A nanobody against a GreA/GreB domain-containing protein

The surface this nanobody covered was made mostly of short helices and their connecting loops, with small nonpolar patches set among charged side chains. It belonged to the target, a transcription elongation factor GreA/GreB C-terminal domain-containing protein. Every structure and outcome described here was computed, and none came from measurement.

Target sequence: MTNKQLTIKQENFCQKVIELSGRLSDAYAHAYDAEQMSAESIKVEAHRLSTSPGVASRIAELRGEMLARHHITVDSITYELEDSRQLAMEANNPSAAVSASMGKAKLHGLLVEKREVSTPQGVEFIMVAPKKES

Starting nanobody: EVQLVESGGGLVQAGGSLRLSCAASGFTVSNYAMDWYRQAPGKQRVVVASINTSGKAYYSNSVKGRFTISRDNAKNTVYLQMNSLKPEDTAVYYCAAETGYFGGEPSYYWGQGTQVTVSS

This is the structural model for those sequences.
Amino acid sequence: MTNKQLTIKQENFCQKVIELSGRLSDAYAHAYDAEQMSAESIKVEAHRLSTSPGVASRIAELRGEMLARHHITVDSITYELEDSRQLAMEANNPSAAVSASMGKAKLHGLLVEKREVSTPQGVEFIMVAPKKES
Amino acid sequence: EVQLVESGGGLVQAGGSLRLSCAASGFTVSNYAMDWYRQAPGKQRVVVASINTSGKAYYSNSVKGRFTISRDNAKNTVYLQMNSLKPEDTAVYYCAAETGYFGGEPSYYWGQGTQVTVSS
């Protein structure tokens, strides 16, 4: 069993990543003195730090502890959304029912991104894996 | 629905100024690191300015001293003041919010972009 000890700044980065819901660049700027760094360098260094073995393992550990503490699982959220959908259907609120269904789709990665592509014949839409809801 | 809408782009002569706006809806800009990126034709999209949740601003070396990022929390809007514009600043400018996913690549919300063209 080998655990690599993190520096104080590395540990602070990991904790901040959890606090900021995985926003790496922001977490880096809080944990490190980035005053002299360019915006570009902050993003590069935050990514490199987050993927280093010790830091990645610590982030995963902290995230798992957070999710367990709050009893948050894909299954538990799916059940909550289905309960909400059923309530909305019984209340004749189709907008709320659709919102619950969309929440389930997002949770399970079932949504696609639609992008405009200009061609000589006109504008087309193409479907890509989502990175942004629309 | 999360939406970022850029405006303020256009054609300007070298040495001129433009102010870009990014109006956000569906989230609060002060809770996120907000960025301006640009993409010149045939180039990769690169960050030029960032403002973190504490309000501290960071810049790429190519724009430092010429561009200023700011935000107006009451209007839920982020700005990019661009001064002393050069032809190499010609690009589509995108507003972005780092949304943060665990593992893999960082995730962002992106605007549709606004064209800035600097003529010599």
């Amino acid at each position: 069993m080998t655990n690599k000890q993190l520096t104080i700044k590395q540990e602070n980065f990991c904790q901040k990543v959890i606090e900021l819901s995985g926003r790496l660049s922001d977490a880096y700027a809080h944990a490190y003195d980035a005053e002299q760094m360019s915006a570009e360098s902050i993003k590069v260094e935050a990514h490199r730090l987050s993927t280093s073995p010790g830091v990645a393992s610590r982030i995963a550990e902290l995230r798992g502890e957070m999710l367990a503490r709050h009893h948050i699982t894909v299954d538990s959220i799916t059940y909550e959304l289905e309960d909400s959908r059923q309530l909305a259907m019984e209340a004749n609120n189709p907008s709320a029912a659709v919102s619950a269904s969309m929440g389930k789709a997002k949770l399970h990665g079932l949504l696609v991104e639609k992008r405009e592509v200009s061609t000589p014949q006109g504008v087309e839409f193409i479907m890509v894996a989502p990175k942004k809801e629309s | 629905e999360v939406q970022l809408v850029e405006s303020g782009g256009g054609l300007v002569q070298a040495g001129g100024s433009l102010r870009l706006s990014c109006a956000a809806s569906g989230f609060t800009v002060s809770n996120y690191a907000m960025d301006w990126y640009r993409q010149a034709p045939g180039k990769q999209r690169v960050v030029v300015a960032s403002i973190n949740t504490s309000g501290k601003a960071y810049y790429s070396n190519s724009v430092k001293g010429r561009f200023t990022i700011s935000r107006d929390n009451a209007k839920n809007t982020v700005y990019l003041q661009m001064n002393s514009l050069k032809p190499e600043d010609t690009a589509v400018y995108y507003c972005a919010a780092e949304t943060g996913y665990f593992g893999g690549e960082p995730s962002y919300y992106w605007g549709q972009g606004t064209q800035v063209t600097v003529s010599s």

Residues are numbered sequentially along each chain, not by an antibody scheme. Each candidate was made from the running best, initially the starting nanobody, and compared with it. Changes were always in the binder.

1. A33W/F102W enlarged A33 in CDR1, which lay against target D26, and F102 in CDR3, which rested on target I18, S21, G22 and R63. Predicted affinity rose, and both changes were carried forward. In a shifted pose, W33 spread across target S25, D26, A29 and I42, while W102 kept the old contacts except G22. Binder Y108 gained a hydrogen bond to target K43, although binder N31 and T53 lost theirs to target R23 and D26. Burying more surface probably helped, but this candidate alone could not show which tryptophan mattered.

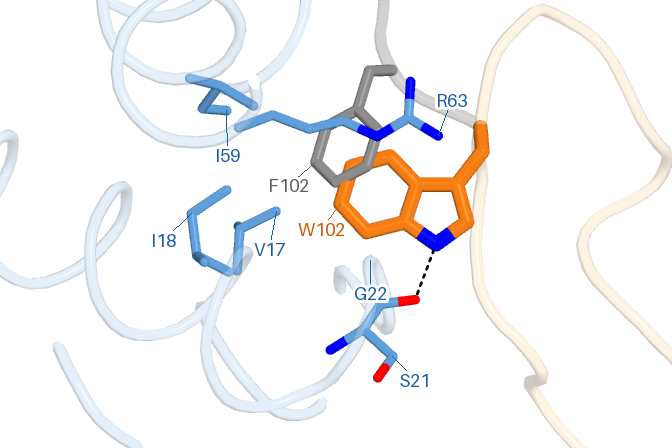
F102W is shown near target I18, S21, G22 and R63, with the old side chain gray, the new one orange and target residues blue. Each close-up shows one of several predicted models, with close polar atoms joined by dashes; some don't hold up in repeat predictions, and the text doesn't count them.

2. Y58R replaced a CDR2 tyrosine that leaned on target A34, A39 and I42. The change was predicted to impair binding. The pose moved, and arginine still met A39 and I42 while hydrogen bonding to the backbone of target A34 and M37. New framework contacts also formed with target E116 and Q121. These additions apparently did not make up for removing a flat ring from a nonpolar patch.

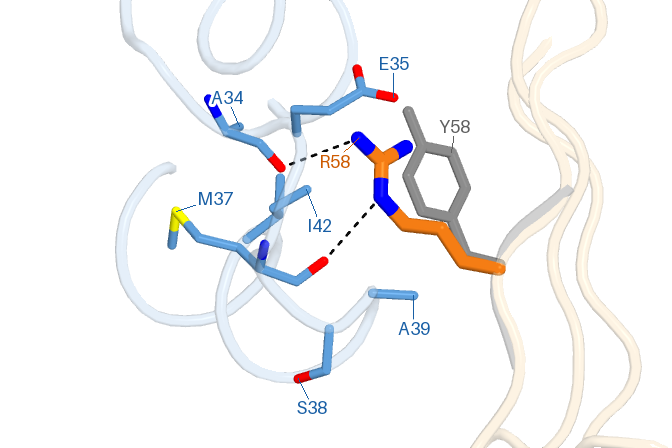
Y58R is shown with target A34, M37, A39 and I42, the old binder laid onto the new pose.

3. W33F put a smaller ring where tryptophan had covered target S25, D26, A29 and I42. Predicted affinity fell. Phenylalanine reached only S25 and D26, and the shifted pose restored the hydrogen bonds of binder N31 and T53 but lost that of Y108. The longer reach of tryptophan, out to nonpolar A29 and I42, seemed to matter.

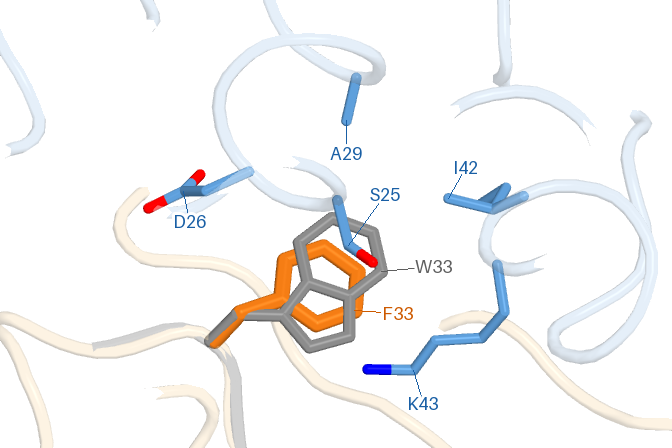
W33F appears beside target S25, D26, A29 and I42, the old binder laid onto the new pose.

4. W102F restored phenylalanine where tryptophan touched target I18, S21 and R63. Predicted affinity was about the same, and the running best kept W102. With a shift in pose, phenylalanine met those residues plus target V17 and G22. Either ring served here, which pointed to A33W as the source of the first gain.

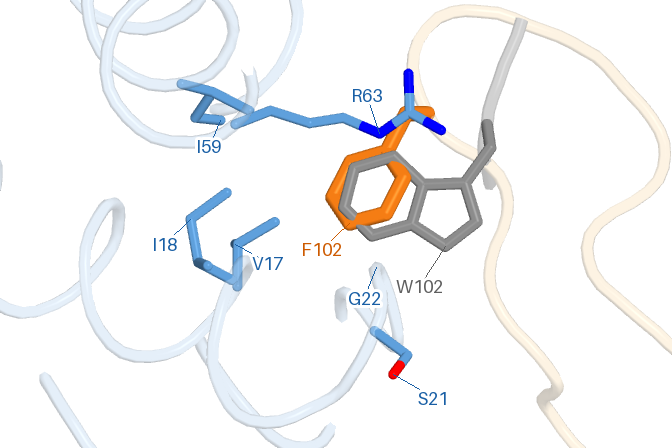
W102F is shown among target V17, I18, S21, G22 and R63.

5. E98H/E105T replaced two CDR3 glutamates. E105 had no lasting contact, whereas E98 lay against target R23 and S25, hydrogen bonded to S25 and the backbone of S25 and D26, and formed a salt bridge with target K43. Predicted affinity fell sharply. The candidate could not be placed reliably on the target. Losing the carboxylate network of E98 was a plausible cause, though the changes were not tested separately.

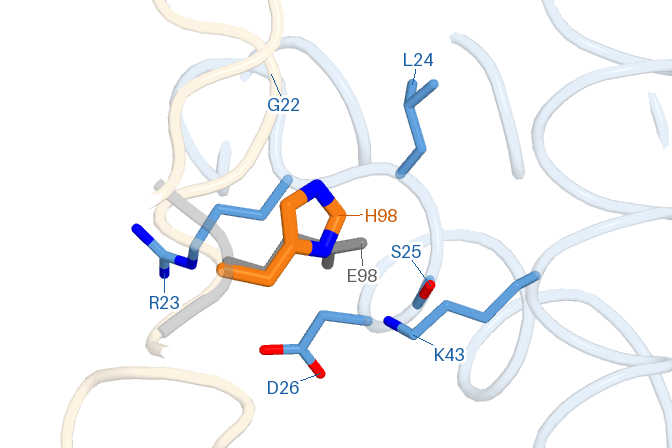
E98H is shown near target R23, S25, D26 and K43, the variant laid onto the earlier pose.

6. D35E/G100D lengthened the CDR1 aspartate paired with target K43 and added an acid at a CDR3 glycine that grazed target S21, G22 and R23. The pair was predicted to impair binding severely. No dependable binding arrangement emerged. Crowding against the target loop or altered geometry around K43 could have been responsible.

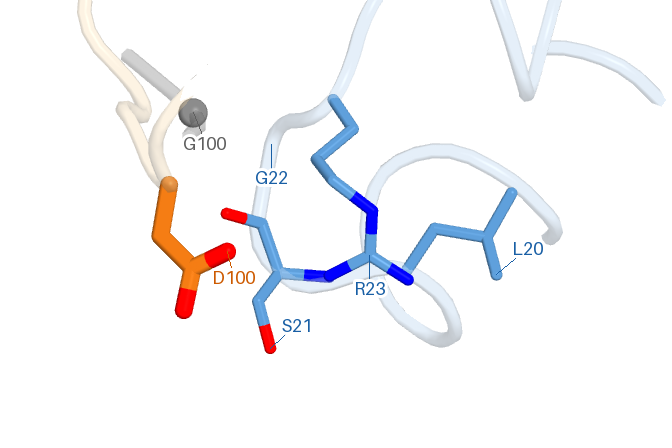
G100D is shown beside target S21, G22 and R23, the variant laid onto the earlier pose.

7. T53R exchanged a CDR2 threonine that only brushed target D26. Predicted affinity rose, and this candidate became the running best. Arginine lay along D26 and formed a salt bridge with it, and the backbone of binder N31 regained its hydrogen bond to target R23. The new charge pair seemingly outweighed any repulsion from nearby target K16.

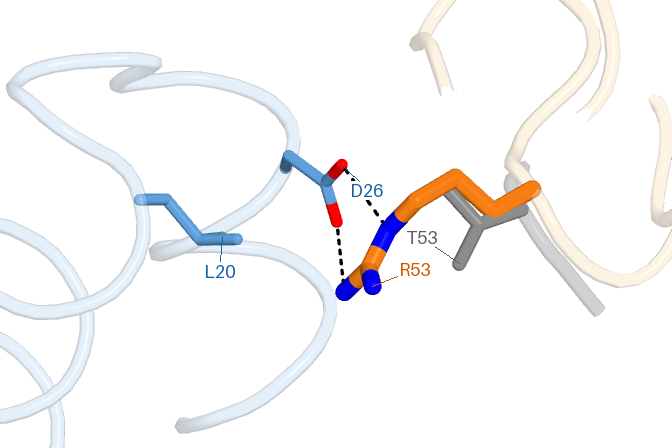
T53R is shown with target L20 and D26.

8. Y32D placed an acid where a CDR1 tyrosine rested against target R23. The result was a fall in predicted affinity. Aspartate did form a salt bridge with R23, but the pose shifted, binder N31 and E98 lost contacts with that arginine, and binder V47 left target K43. The ring may have held R23 where its other partners could reach it.

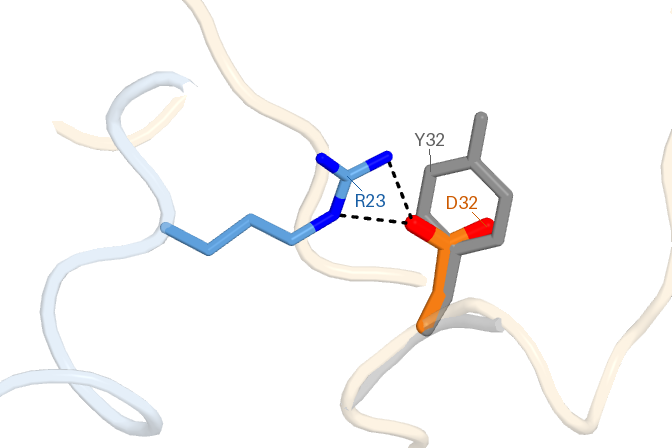
Y32D appears next to target R23, the old binder laid onto the new pose.

9. W33N substituted a small amide for the ring spanning target S25, D26, A29 and I42. Predicted affinity fell steeply. The binder's placement became too uncertain to assign contacts. Asparagine was probably too short and polar to cover that patch.

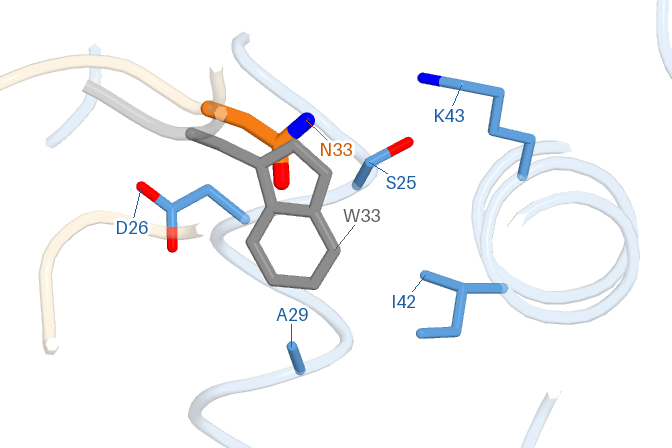
W33N is shown with target S25, D26, A29 and I42.

10. Y59K altered a CDR2 residue whose backbone hydrogen bonded to the backbone of target A39. Predicted affinity held about level, and the change was not kept. The bond survived, as backbone bonds often do when a side chain is swapped. The shifted pose added hydrogen bonds to target E35 and E40, with no evident benefit.

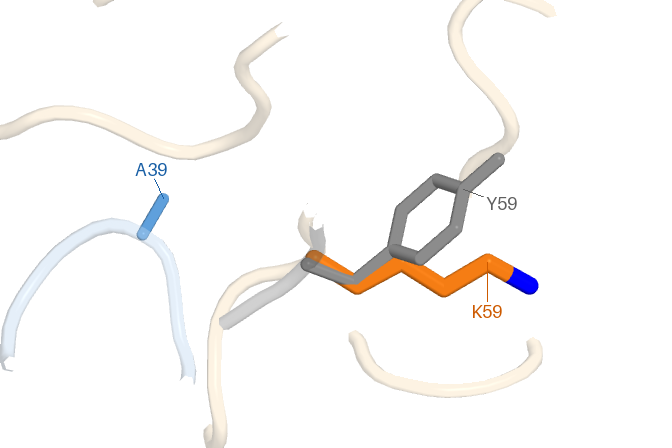
Y59K is shown beside target A39.

11. D35E/Y58V lengthened the acid paired with target K43 and shrank the residue lying on target A34, A39 and I42. Together they were predicted to impair binding greatly. In the altered pose, E35 of the binder kept the salt bridge, valine lost A34, and binder K56 gained a salt bridge with target E35. Poorer nonpolar coverage or strain from the longer acid may have contributed, but these modest differences did not explain so large a loss.

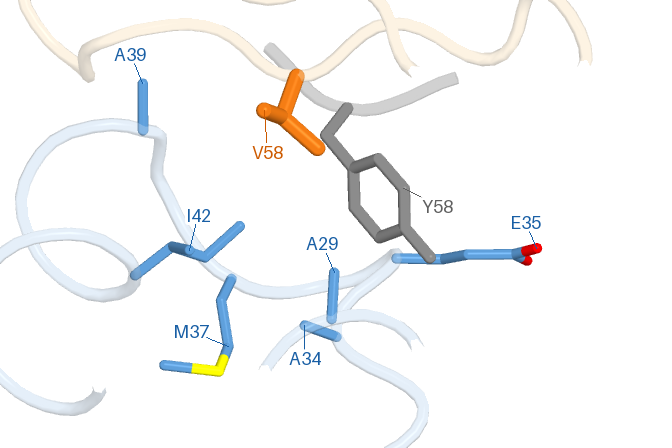
Y58V is shown among target A34, M37, A39 and I42.

12. K56R/E105S changed a CDR2 lysine touching target E35 and a CDR3 glutamate with no regular partner. Predicted affinity was essentially unchanged, so the running best stood. Arginine kept the contact and added a hydrogen bond to the backbone of target E35, while serine remained unengaged. Both positions seemed peripheral.

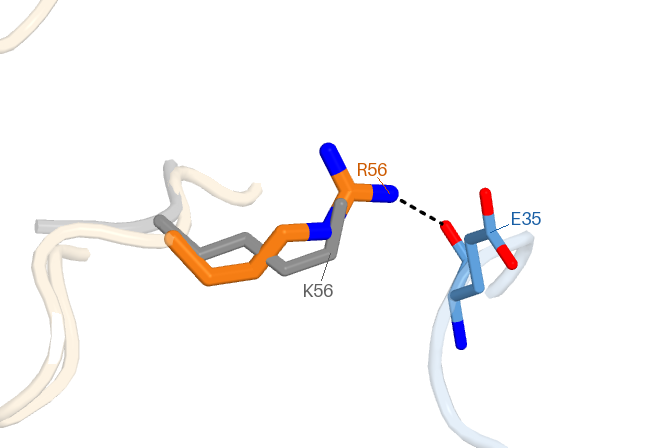
K56R is shown next to target E35.

13. W33V/R53T removed the ring over target S25, D26, A29 and I42 along with the arginine paired with D26. A large fall in predicted affinity followed. Valine touched only D26, threonine hydrogen bonded to it, and in the shifted pose binder Y32 and E98 no longer lay against target R23. Giving up both earlier gains was the likely cause.

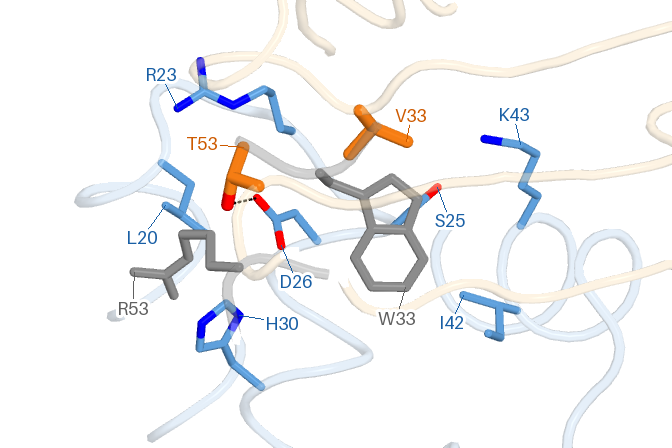
W33V/R53T is shown with target R23, S25, D26 and I42.

14. S50E enlarged a CDR2 serine in light contact with target A39 and K43. This was predicted to impair binding severely, and the modelling gave no trustworthy pose. Despite the nearby lysine, glutamate may have lacked room, or been repelled by binder D35, which already paired with K43.

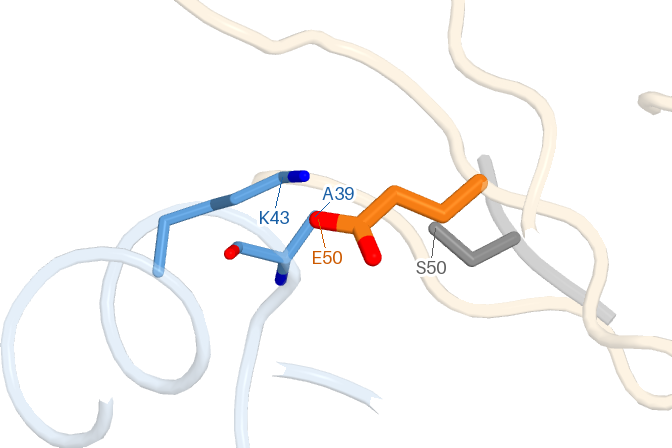
S50E is shown with target A39 and K43.

15. Y59R/G100R put arginines at the residue backbone-bonded to target A39 and at the glycine skimming target S21, G22 and R23. Predicted affinity fell far below that of the running best. The backbone bond persisted, R100 lay against S21 and R23, and binder E98 gained contact with target L24, so the contacts offered no clear explanation. The earlier tolerance of lysine at position 59 cast suspicion on G100R without isolating it.

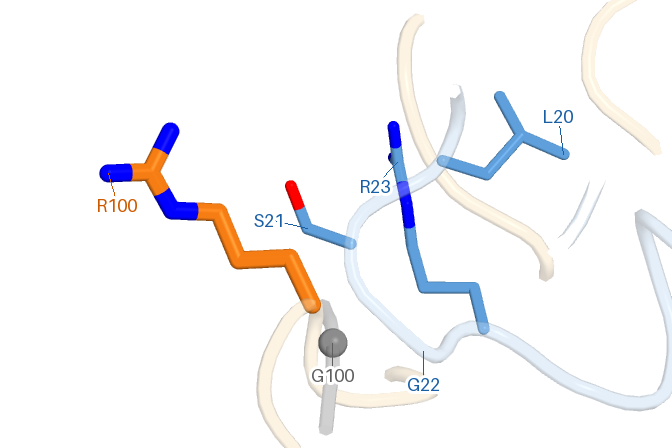
G100R is shown beside target L20, S21, G22 and R23.

16. G100K changed only that glycine beside target S21, G22 and R23. Predicted affinity fell sharply. Lysine touched S21 and the pose moved. Glycine probably allowed a close approach or a CDR3 backbone shape that a longer side chain could not, which would fit the aspartate and arginine candidates too.

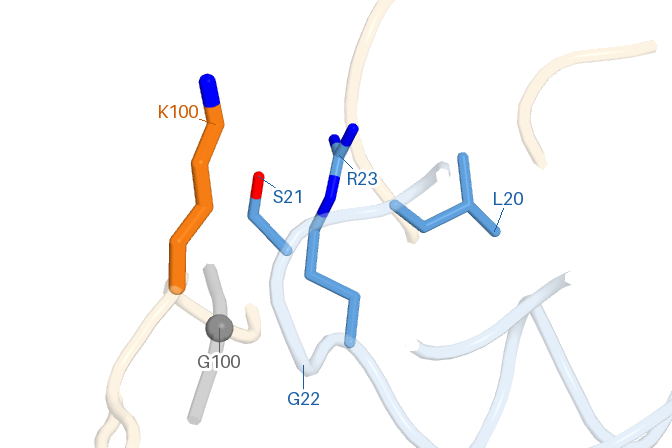
G100K is shown near target L20, S21, G22 and R23.

17. Y32K/Y59R replaced the tyrosine resting on target R23 and the tyrosine backbone-bonded to target A39. The candidate was predicted to impair binding. R59 kept its bond, but in the shifted pose binder K32 and R53 both sat near the like charge of R23, and binder N31 lost its hydrogen bond there. Repulsion may have contributed, although the fall with aspartate at position 32 suggested that losing the ring was itself costly.

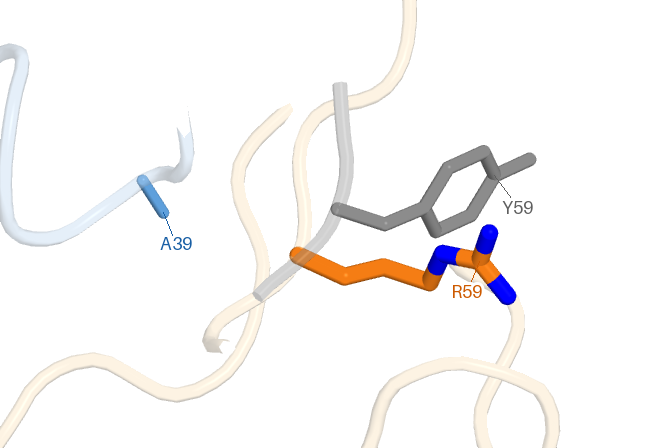
Y59R is shown beside target A39.

18. W33I set a branched aliphatic side chain in place of the ring covering target S25, D26, A29 and I42. Predicted affinity fell a long way, and no reliable pose was found. Nonpolar character alone was apparently insufficient without the breadth of tryptophan.

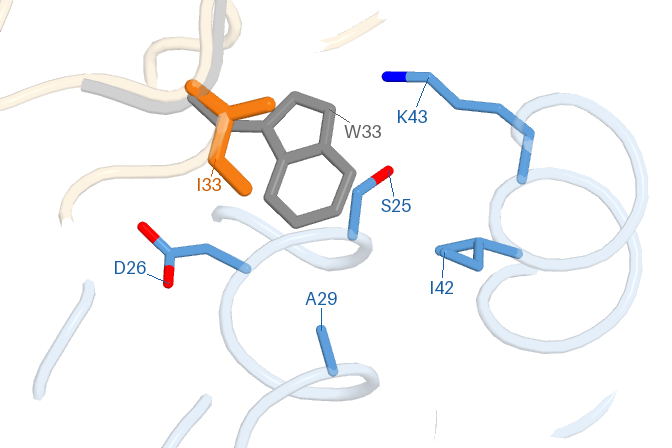
W33I is shown with target S25, D26, A29 and I42, the variant laid onto the earlier pose.

The best design overall was candidate 7, carrying A33W/T53R/F102W. Its predicted affinity was far above that of the starting nanobody, and its interface was modelled with moderate confidence.

Final nanobody: EVQLVESGGGLVQAGGSLRLSCAASGFTVSNYWMDWYRQAPGKQRVVVASINRSGKAYYSNSVKGRFTISRDNAKNTVYLQMNSLKPEDTAVYYCAAETGYWGGEPSYYWGQGTQVTVSS

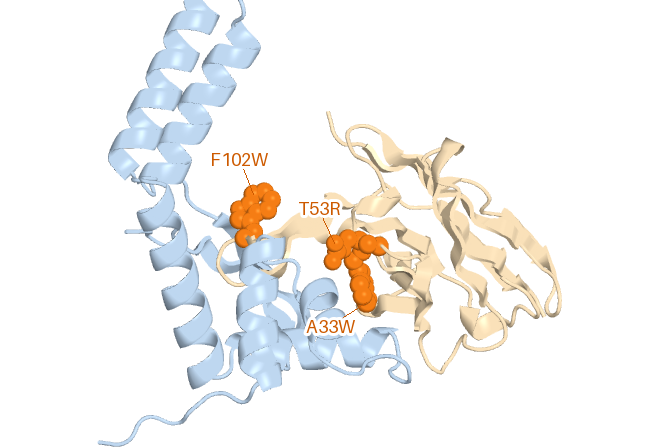
The final complex is shown with the target pale blue, the binder pale orange and side chains that differ from the start as orange spheres.

Against this target, the predictions favored tryptophan at binder position 33, spanning target S25, D26, A29 and I42, and arginine at 53, paired with D26. They favored keeping tyrosine at 32 against target R23 and at 58 on target A34, A39 and I42, while either phenylalanine or tryptophan served at 102. Binder D35 and E98 supplied acids for target K43, and E98 also bonded to the backbone of target S25 and D26, though the case for keeping them rested on paired changes. Positions 56, 59 and 105 appeared more tolerant.

The predictions argued against smaller side chains at 33 and against larger, charged ones in place of binder S50 or G100. They also disfavored trading the rings at 32 or 58 for a charge, even when that brought a new salt bridge or hydrogen bond.